Redesigning a two-helix minibinder against a Pseudomonas toxin-binding domain

The target is the Antitoxin Xre/MbcA/ParS-like toxin-binding domain-containing protein from Pseudomonas.

Target sequence: MPLGYDPNAPKQAVNLLVNGDLLDRAAAIDLNLSAVLENAIAEAVAQSHECEQGLEESRDAILDESVDQIDPNVLTAAIGVFGGATQAKKWLTTPARALGNKRPAEANIEQVMDLIGRIEHGFGA

Starting minibinder sequence: QEEEEEEEEEEQEAMQEALRMMQELIKEIEKALEKVIELAKSGASEEEIQAALKELAGLLILYLAILIDWFFPWN

Modelled complex:
């Protein structure tokens, strides 16, 4: 799949909570929130596709930012889904209900990789 | 009974920590959106606008991942 997802799949509604001032500012420039969100998700999905070159750069950035003893494969996968080391670190340190209220950095690696895959393939309900 | 109460307290603490991260992300999303608006107003290049949109997208995906995990359980 050249885009990493099926762009012809039926659209589905998603319920979001967004700050009211933020929505007013977006409306002021006629920002299409649905288009922004879809493009953002598509970019995250595309980045989550395994890319040998991207993995090498991600490892160097991880070493510089010193994410404490996290499995490199977990960190690389999180970077691919969330679009950067900063966002990945935030996710890795935020307790997840799906992981038994543990931070992904502290949870079982197989469970973490499975959760990342579920996020990568969309929010399955 | 004491074991069940302890588990509920741990879940509540974890949820509060996740909510605090979501509140921080809202502020970051606001800043990222303001950046997109400023670039659009200033007539910035498509490359600069696209980079700002990508940053906003990453923050939105992170926010959604946390929100769905806690309030719309995975199947």
């Amino acid at each position: 799949m050249p885009l990493g997802y099926d762009p012809n799949a039926p659209k589905q509604a998603v319920n979001l909570l967004v700050n009211g001032d933020l929505l007013d500012r977006a409306a002021a420039i006629d920002l299409n929130l649905s288009a922004v969100l879809e493009n953002a998700i598509a970019e995250a999905v595309a980045q989550s596709h395994e890319c040998e070159q991207g993995l090498e750069e991600s490892r160097d950035a991880i070493l510089d930012e010193s994410v404490d003893q996290i499995d490199p494969n977990v960190l690389t996968a999180a970077i691919g889904v969330f679009g950067g080391a900063t966002q990945a670190k935030k996710w890795l340190t935020t307790p997840a209900r799906a992981l038994g209220n543990k931070r992904p950095a502290e949870a079982n690696i197989e469970q973490v990789m499975d959760l990342i895959g579920r996020i990568e393939h969309g929010f399955g309900a | 009974q004491e074991e069940e109460e302890e588990e509920e307290e741990e879940e509540q603490e974890a949820m509060q920590e996740a909510l605090r991260m979501m509140q921080e992300l809202i502020k970051e999303i606001e800043k990222a959106l303001e950046k997109v608006i400023e670039l659009a107003k200033s007539g910035a290049s498509e490359e600069e606008i696209q980079a700002a949109l990508k940053e906003l997208a990453g923050l939105l995906i992170l926010y959604l991942a946390i929100l769905i995990d806690w309030f719309f359980p995975w199947n």

Nothing here was measured in a lab: the structures are computed, and each effect was called from a structure prediction model's score for the interface.

The first design carries two mutations in the binder, K35R and S42A, both on helix 1. With K35R and S42A applied, binding to the target is presumably maintained. Neither K35 nor S42 has a steady contact with the target, and neither do R35 and A42. K35R keeps the positive charge, while S42A trades a small polar side chain for a small nonpolar one. With nothing from the target nearby, a small effect is what one would expect. The starting design remains the working design.

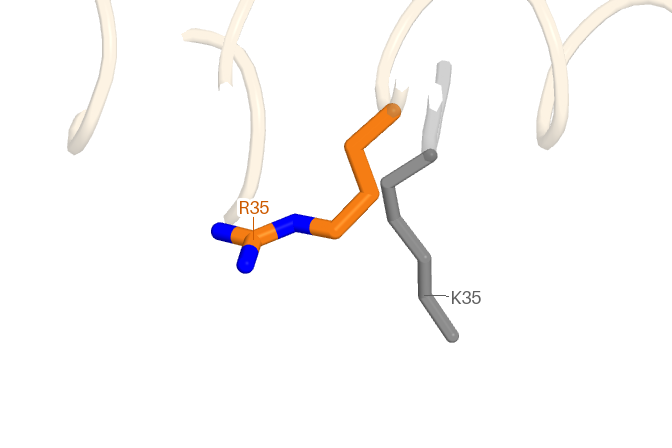
Close-up of K35R, with the old side chain in gray and the new one in orange; target residues would be blue, but none is close enough to be drawn. Throughout, dashed lines are the polar contacts of just the one model drawn; the text follows the consensus of the predictions, so the two can differ.

Next come L56E and I68L, both on helix 2 of the binder. Taken together, they appear to be binding-neutral in the model. L56 has no steady contact with the target, and E56 makes none either, so a charge there probably sits away from the interface. I68 packs against the target's F123, and L68 does the same. Leucine and isoleucine are similar in size and equally greasy, which likely explains why the swap is tolerated even though the predicted pose shifts a little. The working design is unchanged.

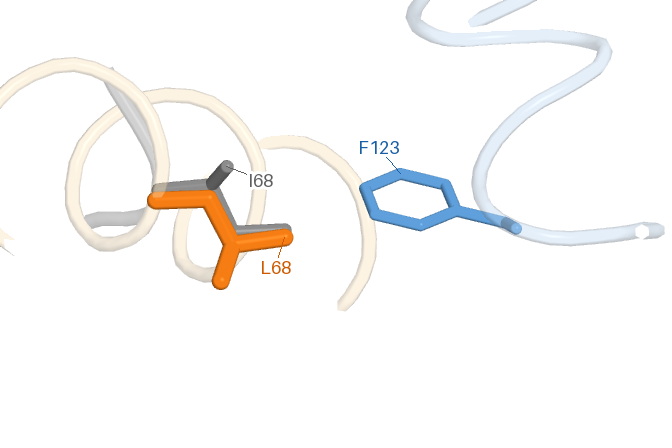
Close-up of I68L, with the old binder laid onto the new pose and the target's F123 drawn.

The third design combines E30K on helix 1 with L53A on helix 2. Scored E30K with L53A. Predicted verdict: neutral. E30 only grazes the target's N19 and L22, whereas K30 packs against A44. L53 packs against V36, and the much smaller A53 loses that contact. The pose also moves, and the binder's I68 lets go of F123. One contact gained and two lost might have suggested a weaker design, so these contacts look peripheral to the prediction. The starting design is still the one to build on.

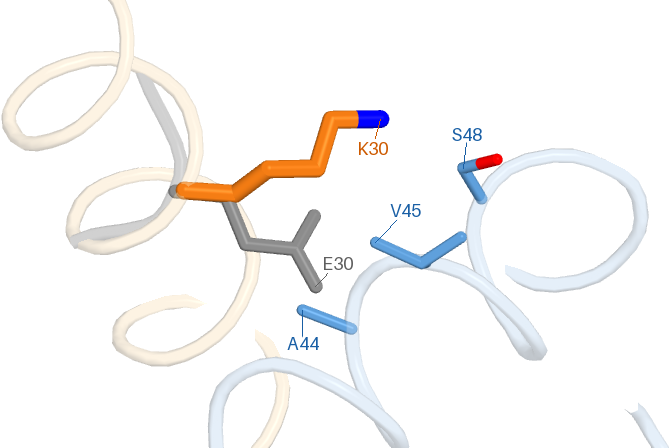
Close-up of E30K, with the old binder laid onto the new pose and the target's A44, V45 and S48 drawn.

Then L62I and L64F are made on helix 2. The pair seems to leave predicted affinity intact. L62 sits in the middle of the interface, packing against F82, Q87, K90 and W91 of the target. I62 keeps three of those neighbors and gives up K90. L64 packs against F123, but F64 has no steady contact, and in the shifted pose the binder's A65 no longer packs on F82. Isoleucine is as nonpolar as leucine and the same size, which probably lets it fill most of the same space. The working design stays as it was.

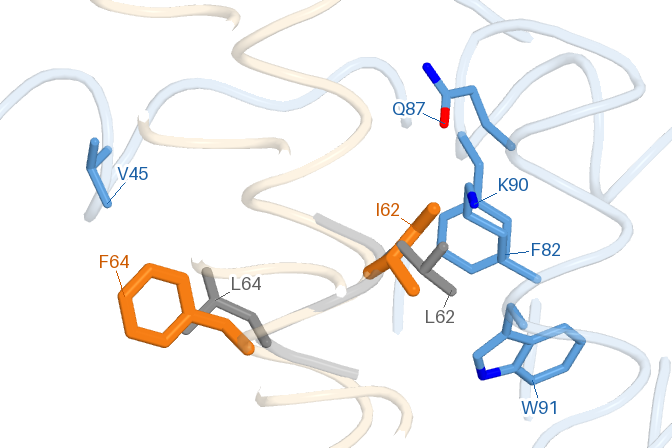
Close-up of L62I and L64F, with the old binder laid onto the new pose and the target's V45, F82, Q87, K90 and W91 drawn.

The fifth design has G58S on helix 2 and W74F in the loop at the binder's C-terminal end. With G58S and W74F applied, binding to the target is presumably enhanced. G58 has no side chain to offer and only brushes F82 and Q87. S58 packs against Q87, and its side chain hydrogen-bonds to the backbone of F82. W74 packs against F123, while F74 packs against L115 and R118 in a shifted pose. The new hydrogen bond is a plausible contributor, but the two mutations were made together, so the gain can't be assigned to either one. Both are carried forward, and this becomes the working design.

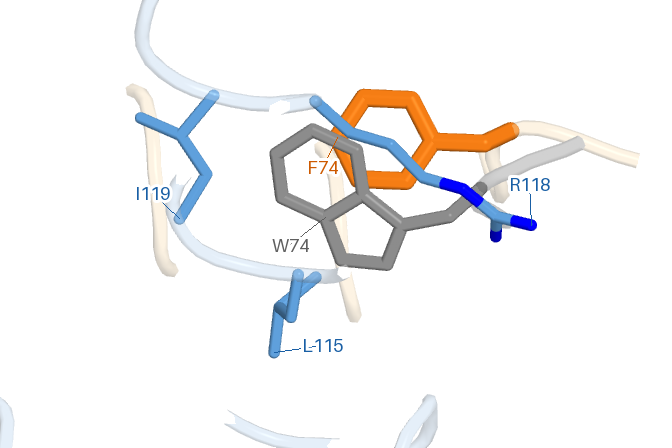
Close-up of W74F, with the old binder laid onto the new pose and the target's L115, R118 and I119 drawn.

On that background, E24K is made on helix 1 and K54Q on helix 2. Taken as a pair, they appear to disfavor binding strongly in the prediction. E24 has no steady contact, and neither does K24. K54 has none either, while Q54 packs against the target's L17. Elsewhere, the binder's W70 loses its packing on A96 as the pose shifts. Those are modest changes for so large a predicted drop, and the contacts don't explain it. E24K does reverse a charge and K54Q removes one, but which of them matters remains open. Neither mutation is kept.

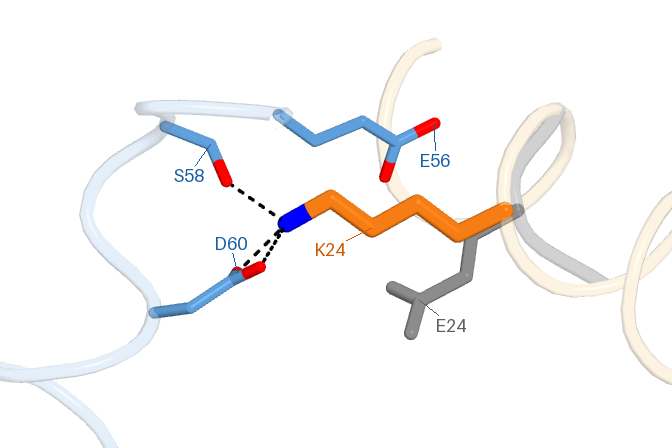
Close-up of E24K, with the old binder laid onto the new pose and the target's E56, S58 and D60 drawn.

A14T on helix 1 and L59V on helix 2 follow. Scored A14T with L59V. Predicted verdict: loss, though not a severe one. A14 packs against the target's P95 and N101, and T14 still does. L59 packs against Q87, while the shorter V59 only touches it lightly. Threonine also brings extra bulk and a hydroxyl group to a place where alanine already fits, but nothing here separates the two mutations or settles the cause. The design with S58 and F74 remains the working design.

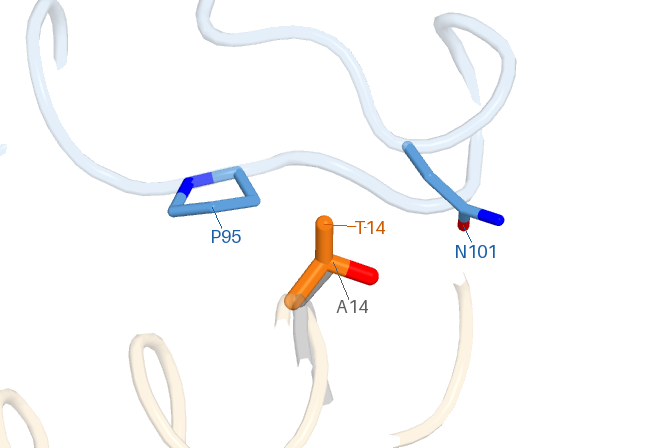
Close-up of A14T, with the target's P95 and N101 drawn.

The next design joins I61M on helix 2 with F74Y in the C-terminal loop. Together they seem to leave predicted affinity intact. I61 packs against F82. M61 keeps that contact and adds I119 and F123, as a longer, flexible nonpolar side chain plausibly can. F74 packs against L115 and R118, but Y74 only brushes R118. The pose shifts too, and the better contacts at one position may offset the weaker ones at the other. The working design doesn't change.

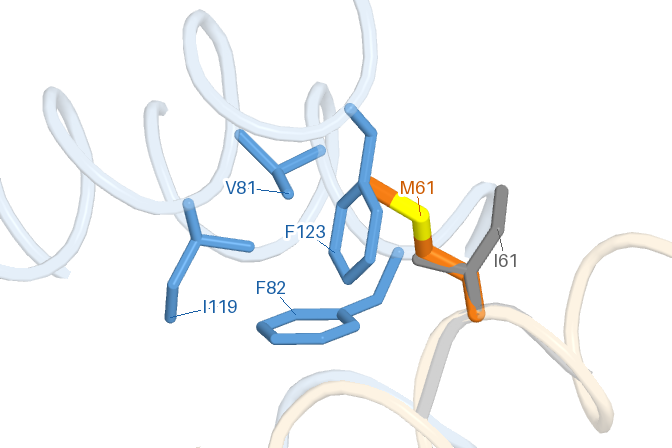
Close-up of I61M, with the old binder laid onto the new pose and the target's V81, F82, I119 and F123 drawn.

Now E17D on helix 1 is paired with I68E on helix 2. With E17D and I68E applied, binding to the target is presumably reduced, and by a large margin. In the working design, E17 packs on P95 and forms a salt bridge with R103, while I68 packs on F123. With both mutations in place, the model no longer settles on a trustworthy placement, so there are no new contacts to read. Aspartate keeps the charge of glutamate on a shorter side chain, but I68E puts a charge where a nonpolar residue met an aromatic one. That second change is the more obvious mismatch, though the pair doesn't isolate it. Both are dropped.

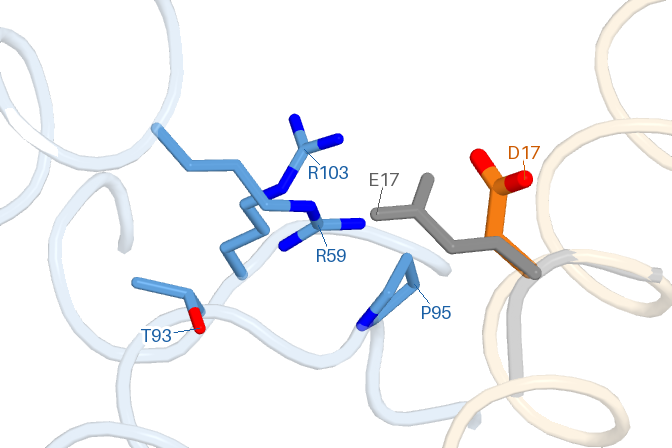
Close-up of E17D, with the variant laid onto the earlier design's pose and the target's R59, T93, P95 and R103 drawn.

E34H on helix 1 and L62A on helix 2 are tested next. Taken together, they appear to disfavor binding, again by a large predicted margin. E34 has no steady contact with the target. L62 packs against F82, Q87, K90 and W91, and alanine is far too small to reach as much surface. The model again loses confidence in where the binder sits. Losing the bulk of L62 is the likelier reason, since I62 kept most of it and was tolerated, but E34H was present as well. The working design stays put.

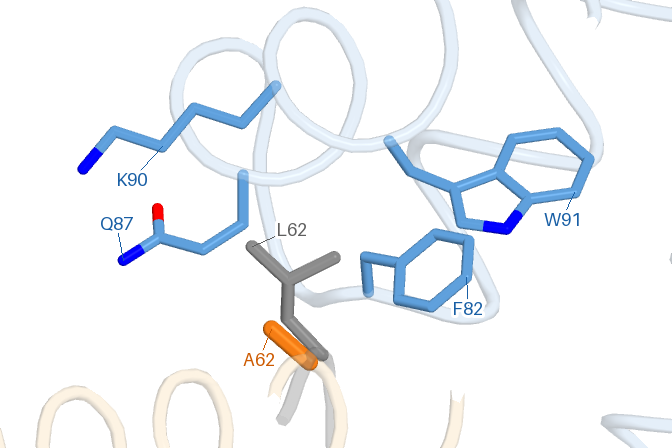
Close-up of L62A, with the variant laid onto the earlier design's pose and the target's F82, Q87, K90 and W91 drawn.

The following design changes the binder's N-terminus, with Q1S in the leading loop and E2L at the start of helix 1. Scored Q1S with E2L. Predicted verdict: gain. None of Q1, E2, S1 or L2 has a steady contact with the target, although the pose does shift. The improvement therefore has no explanation in the contacts, and the pair doesn't show which mutation is responsible. Both are carried forward, so the working design now holds S1, L2, S58 and F74.

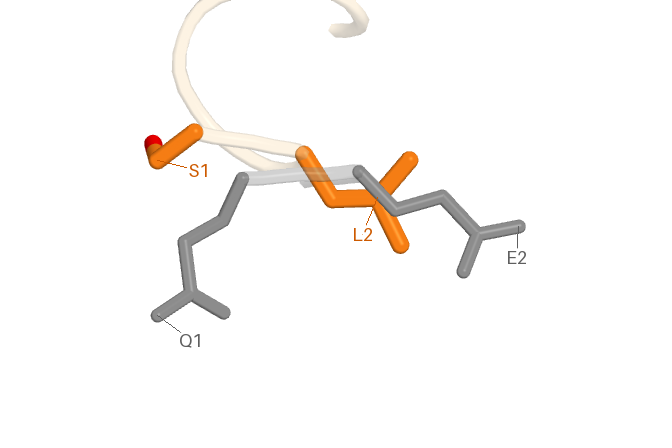
Close-up of Q1S and E2L, with the old binder laid onto the new pose and no target residue close enough to be drawn.

L62Y and I66T are then made on helix 2. The pair seems to diminish predicted affinity sharply. L62 has the same four neighbors as before, and I66 packs against T94. Once both are changed, the model has no dependable placement for the binder. Tyrosine is larger than leucine and carries a hydroxyl group, while threonine is more polar than isoleucine. Either could suit these nonpolar positions poorly, and the design can't tell them apart. Neither is kept.

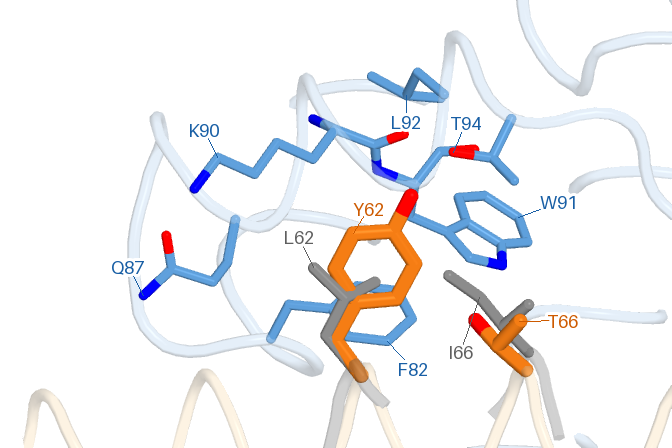
Close-up of L62Y and I66T, with the variant laid onto the earlier design's pose and the target's F82, Q87, K90, W91, L92 and T94 drawn.

Another change at position 66 comes with M21L on helix 1 and I66N on helix 2. With M21L and I66N applied, binding to the target is presumably reduced. L21 keeps the packing of M21 on K90 and T94. N66 only skims W91 and T94, where I66 packed firmly on T94, and the binder's W70 loses its packing on P95 and A96. Polar asparagine is a poor stand-in for a greasy isoleucine, so I66N is the stronger suspect, though not a proven one. The working design is unchanged.

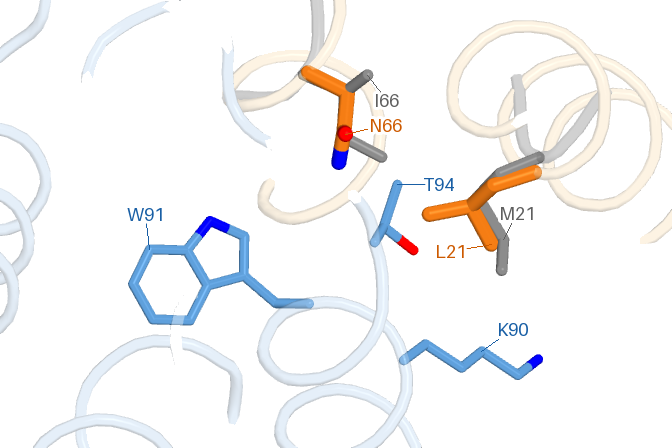
Close-up of M21L and I66N, with the old binder laid onto the new pose and the target's K90, W91 and T94 drawn.

K35R returns, this time alongside E48L on helix 2. Taken together, they appear to be binding-neutral in the model. Neither position has a steady contact before or after, though the pose shifts. The result agrees with the earlier design containing K35R, and swapping a charged glutamate for a nonpolar leucine at position 48 seems to matter little. The working design stands.

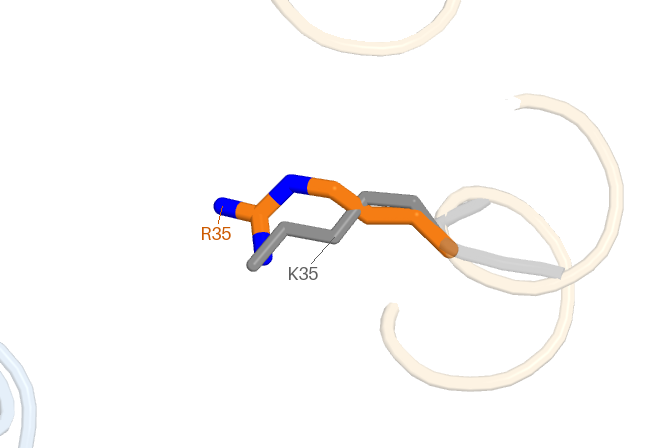
Close-up of K35R, with the old binder laid onto the new pose and no target residue close enough to be drawn.

L59I and L60E sit side by side on helix 2. Scored L59I with L60E. Predicted verdict: neutral. L59 packs on Q87, and I59 only touches it lightly, much as V59 did. Since this design holds its level, a looser contact with Q87 isn't enough to account for the loss seen with A14T and L59V. L60 and E60 both lack a steady contact, so the added charge probably remains out of the way. Neither mutation is carried forward.

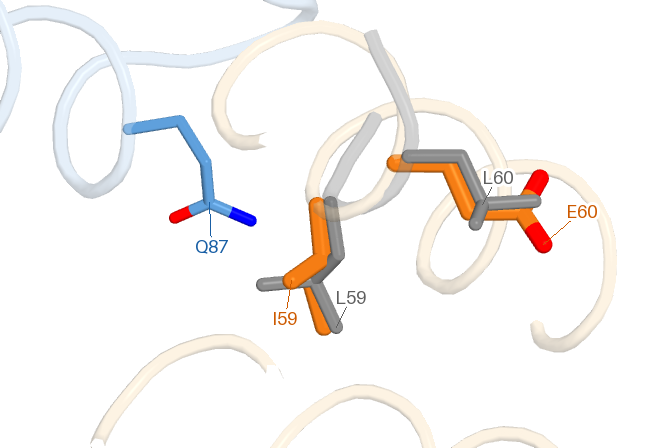
Close-up of L59I and L60E, with the old binder laid onto the new pose and the target's Q87 drawn.

Two changes on helix 1 follow, E8S and E38R. They seem to leave predicted affinity intact. Neither position has a steady contact in either version, even though E38R reverses a charge. In the shifted pose, the binder's S58 loses a hydrogen bond to Q87, apparently at no great cost. The working design is kept.

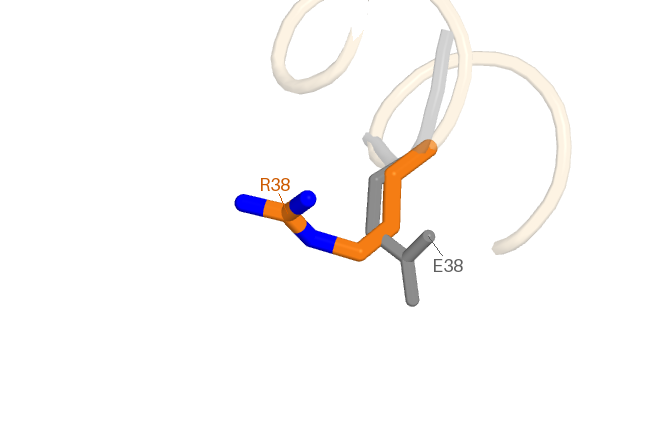
Close-up of E38R, with the old binder laid onto the new pose and no target residue close enough to be drawn.

I61R and L64M are both on helix 2. With I61R and L64M applied, binding to the target is presumably maintained. I61 packs on F82, whereas R61 packs on V81 and its side chain hydrogen-bonds to V81's backbone. That new polar contact may make up for the lost one. Position 64 has no steady contact with either side chain. The working design stays as it was.

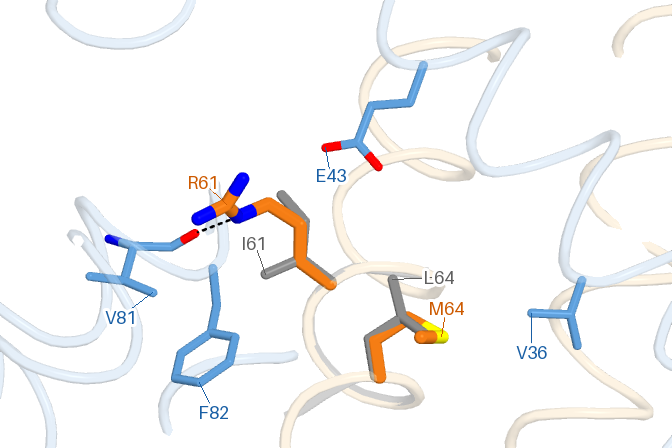
Close-up of I61R and L64M, with the old binder laid onto the new pose and the target's V36, E43, V81 and F82 drawn.

That was the last trial. The best design overall is the starting sequence with Q1S, E2L, G58S and W74F, and it is predicted to bind better than the start.

Final minibinder sequence: SLEEEEEEEEEQEAMQEALRMMQELIKEIEKALEKVIELAKSGASEEEIQAALKELASLLILYLAILIDWFFPFN

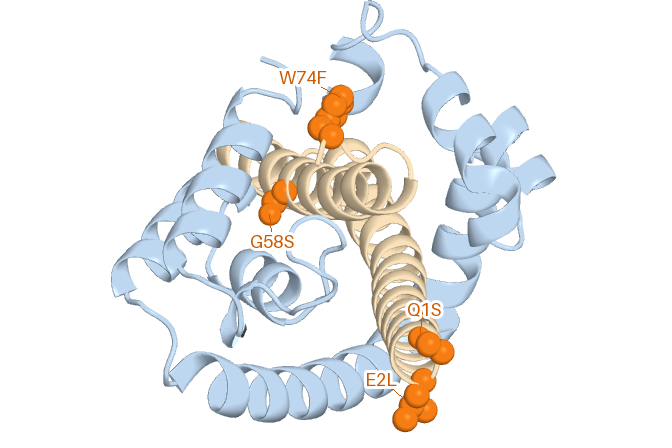
The whole final complex, with the target in pale blue, the binder in pale orange and the side chains that differ from the start shown as orange spheres.

What does this target want from a binder? The predictions favor a nonpolar core on helix 2. Position 62, facing F82, Q87, K90 and W91, seems to want a leucine-sized aliphatic side chain: isoleucine is tolerated, while the designs with alanine or tyrosine fall far behind. Position 66, near T94, looks best left as isoleucine, since both designs with a polar residue there do worse, though each carried a second mutation. Position 68, against F123, accepts leucine or isoleucine, and a charge there is a risk. Position 61 is more forgiving, taking isoleucine, methionine or arginine.

Around that core, the target offers positive charges. In the final model, the binder's E11, E17 and E28 form salt bridges with R97, R103 and K90, so acidic side chains suit that side of helix 1, although only E17 was tested, and not alone. D69 and W70 also hold on to the stretch from P95 to A98 and were never mutated, so keeping them is the cautious choice. Serine at 58 and phenylalanine at 74 are favored as a pair, as are serine at 1 and leucine at 2, the latter for reasons the contacts don't reveal. Positions without contacts often tolerate change, but the steep predicted drop with E24K and K54Q is a warning against assuming they always will.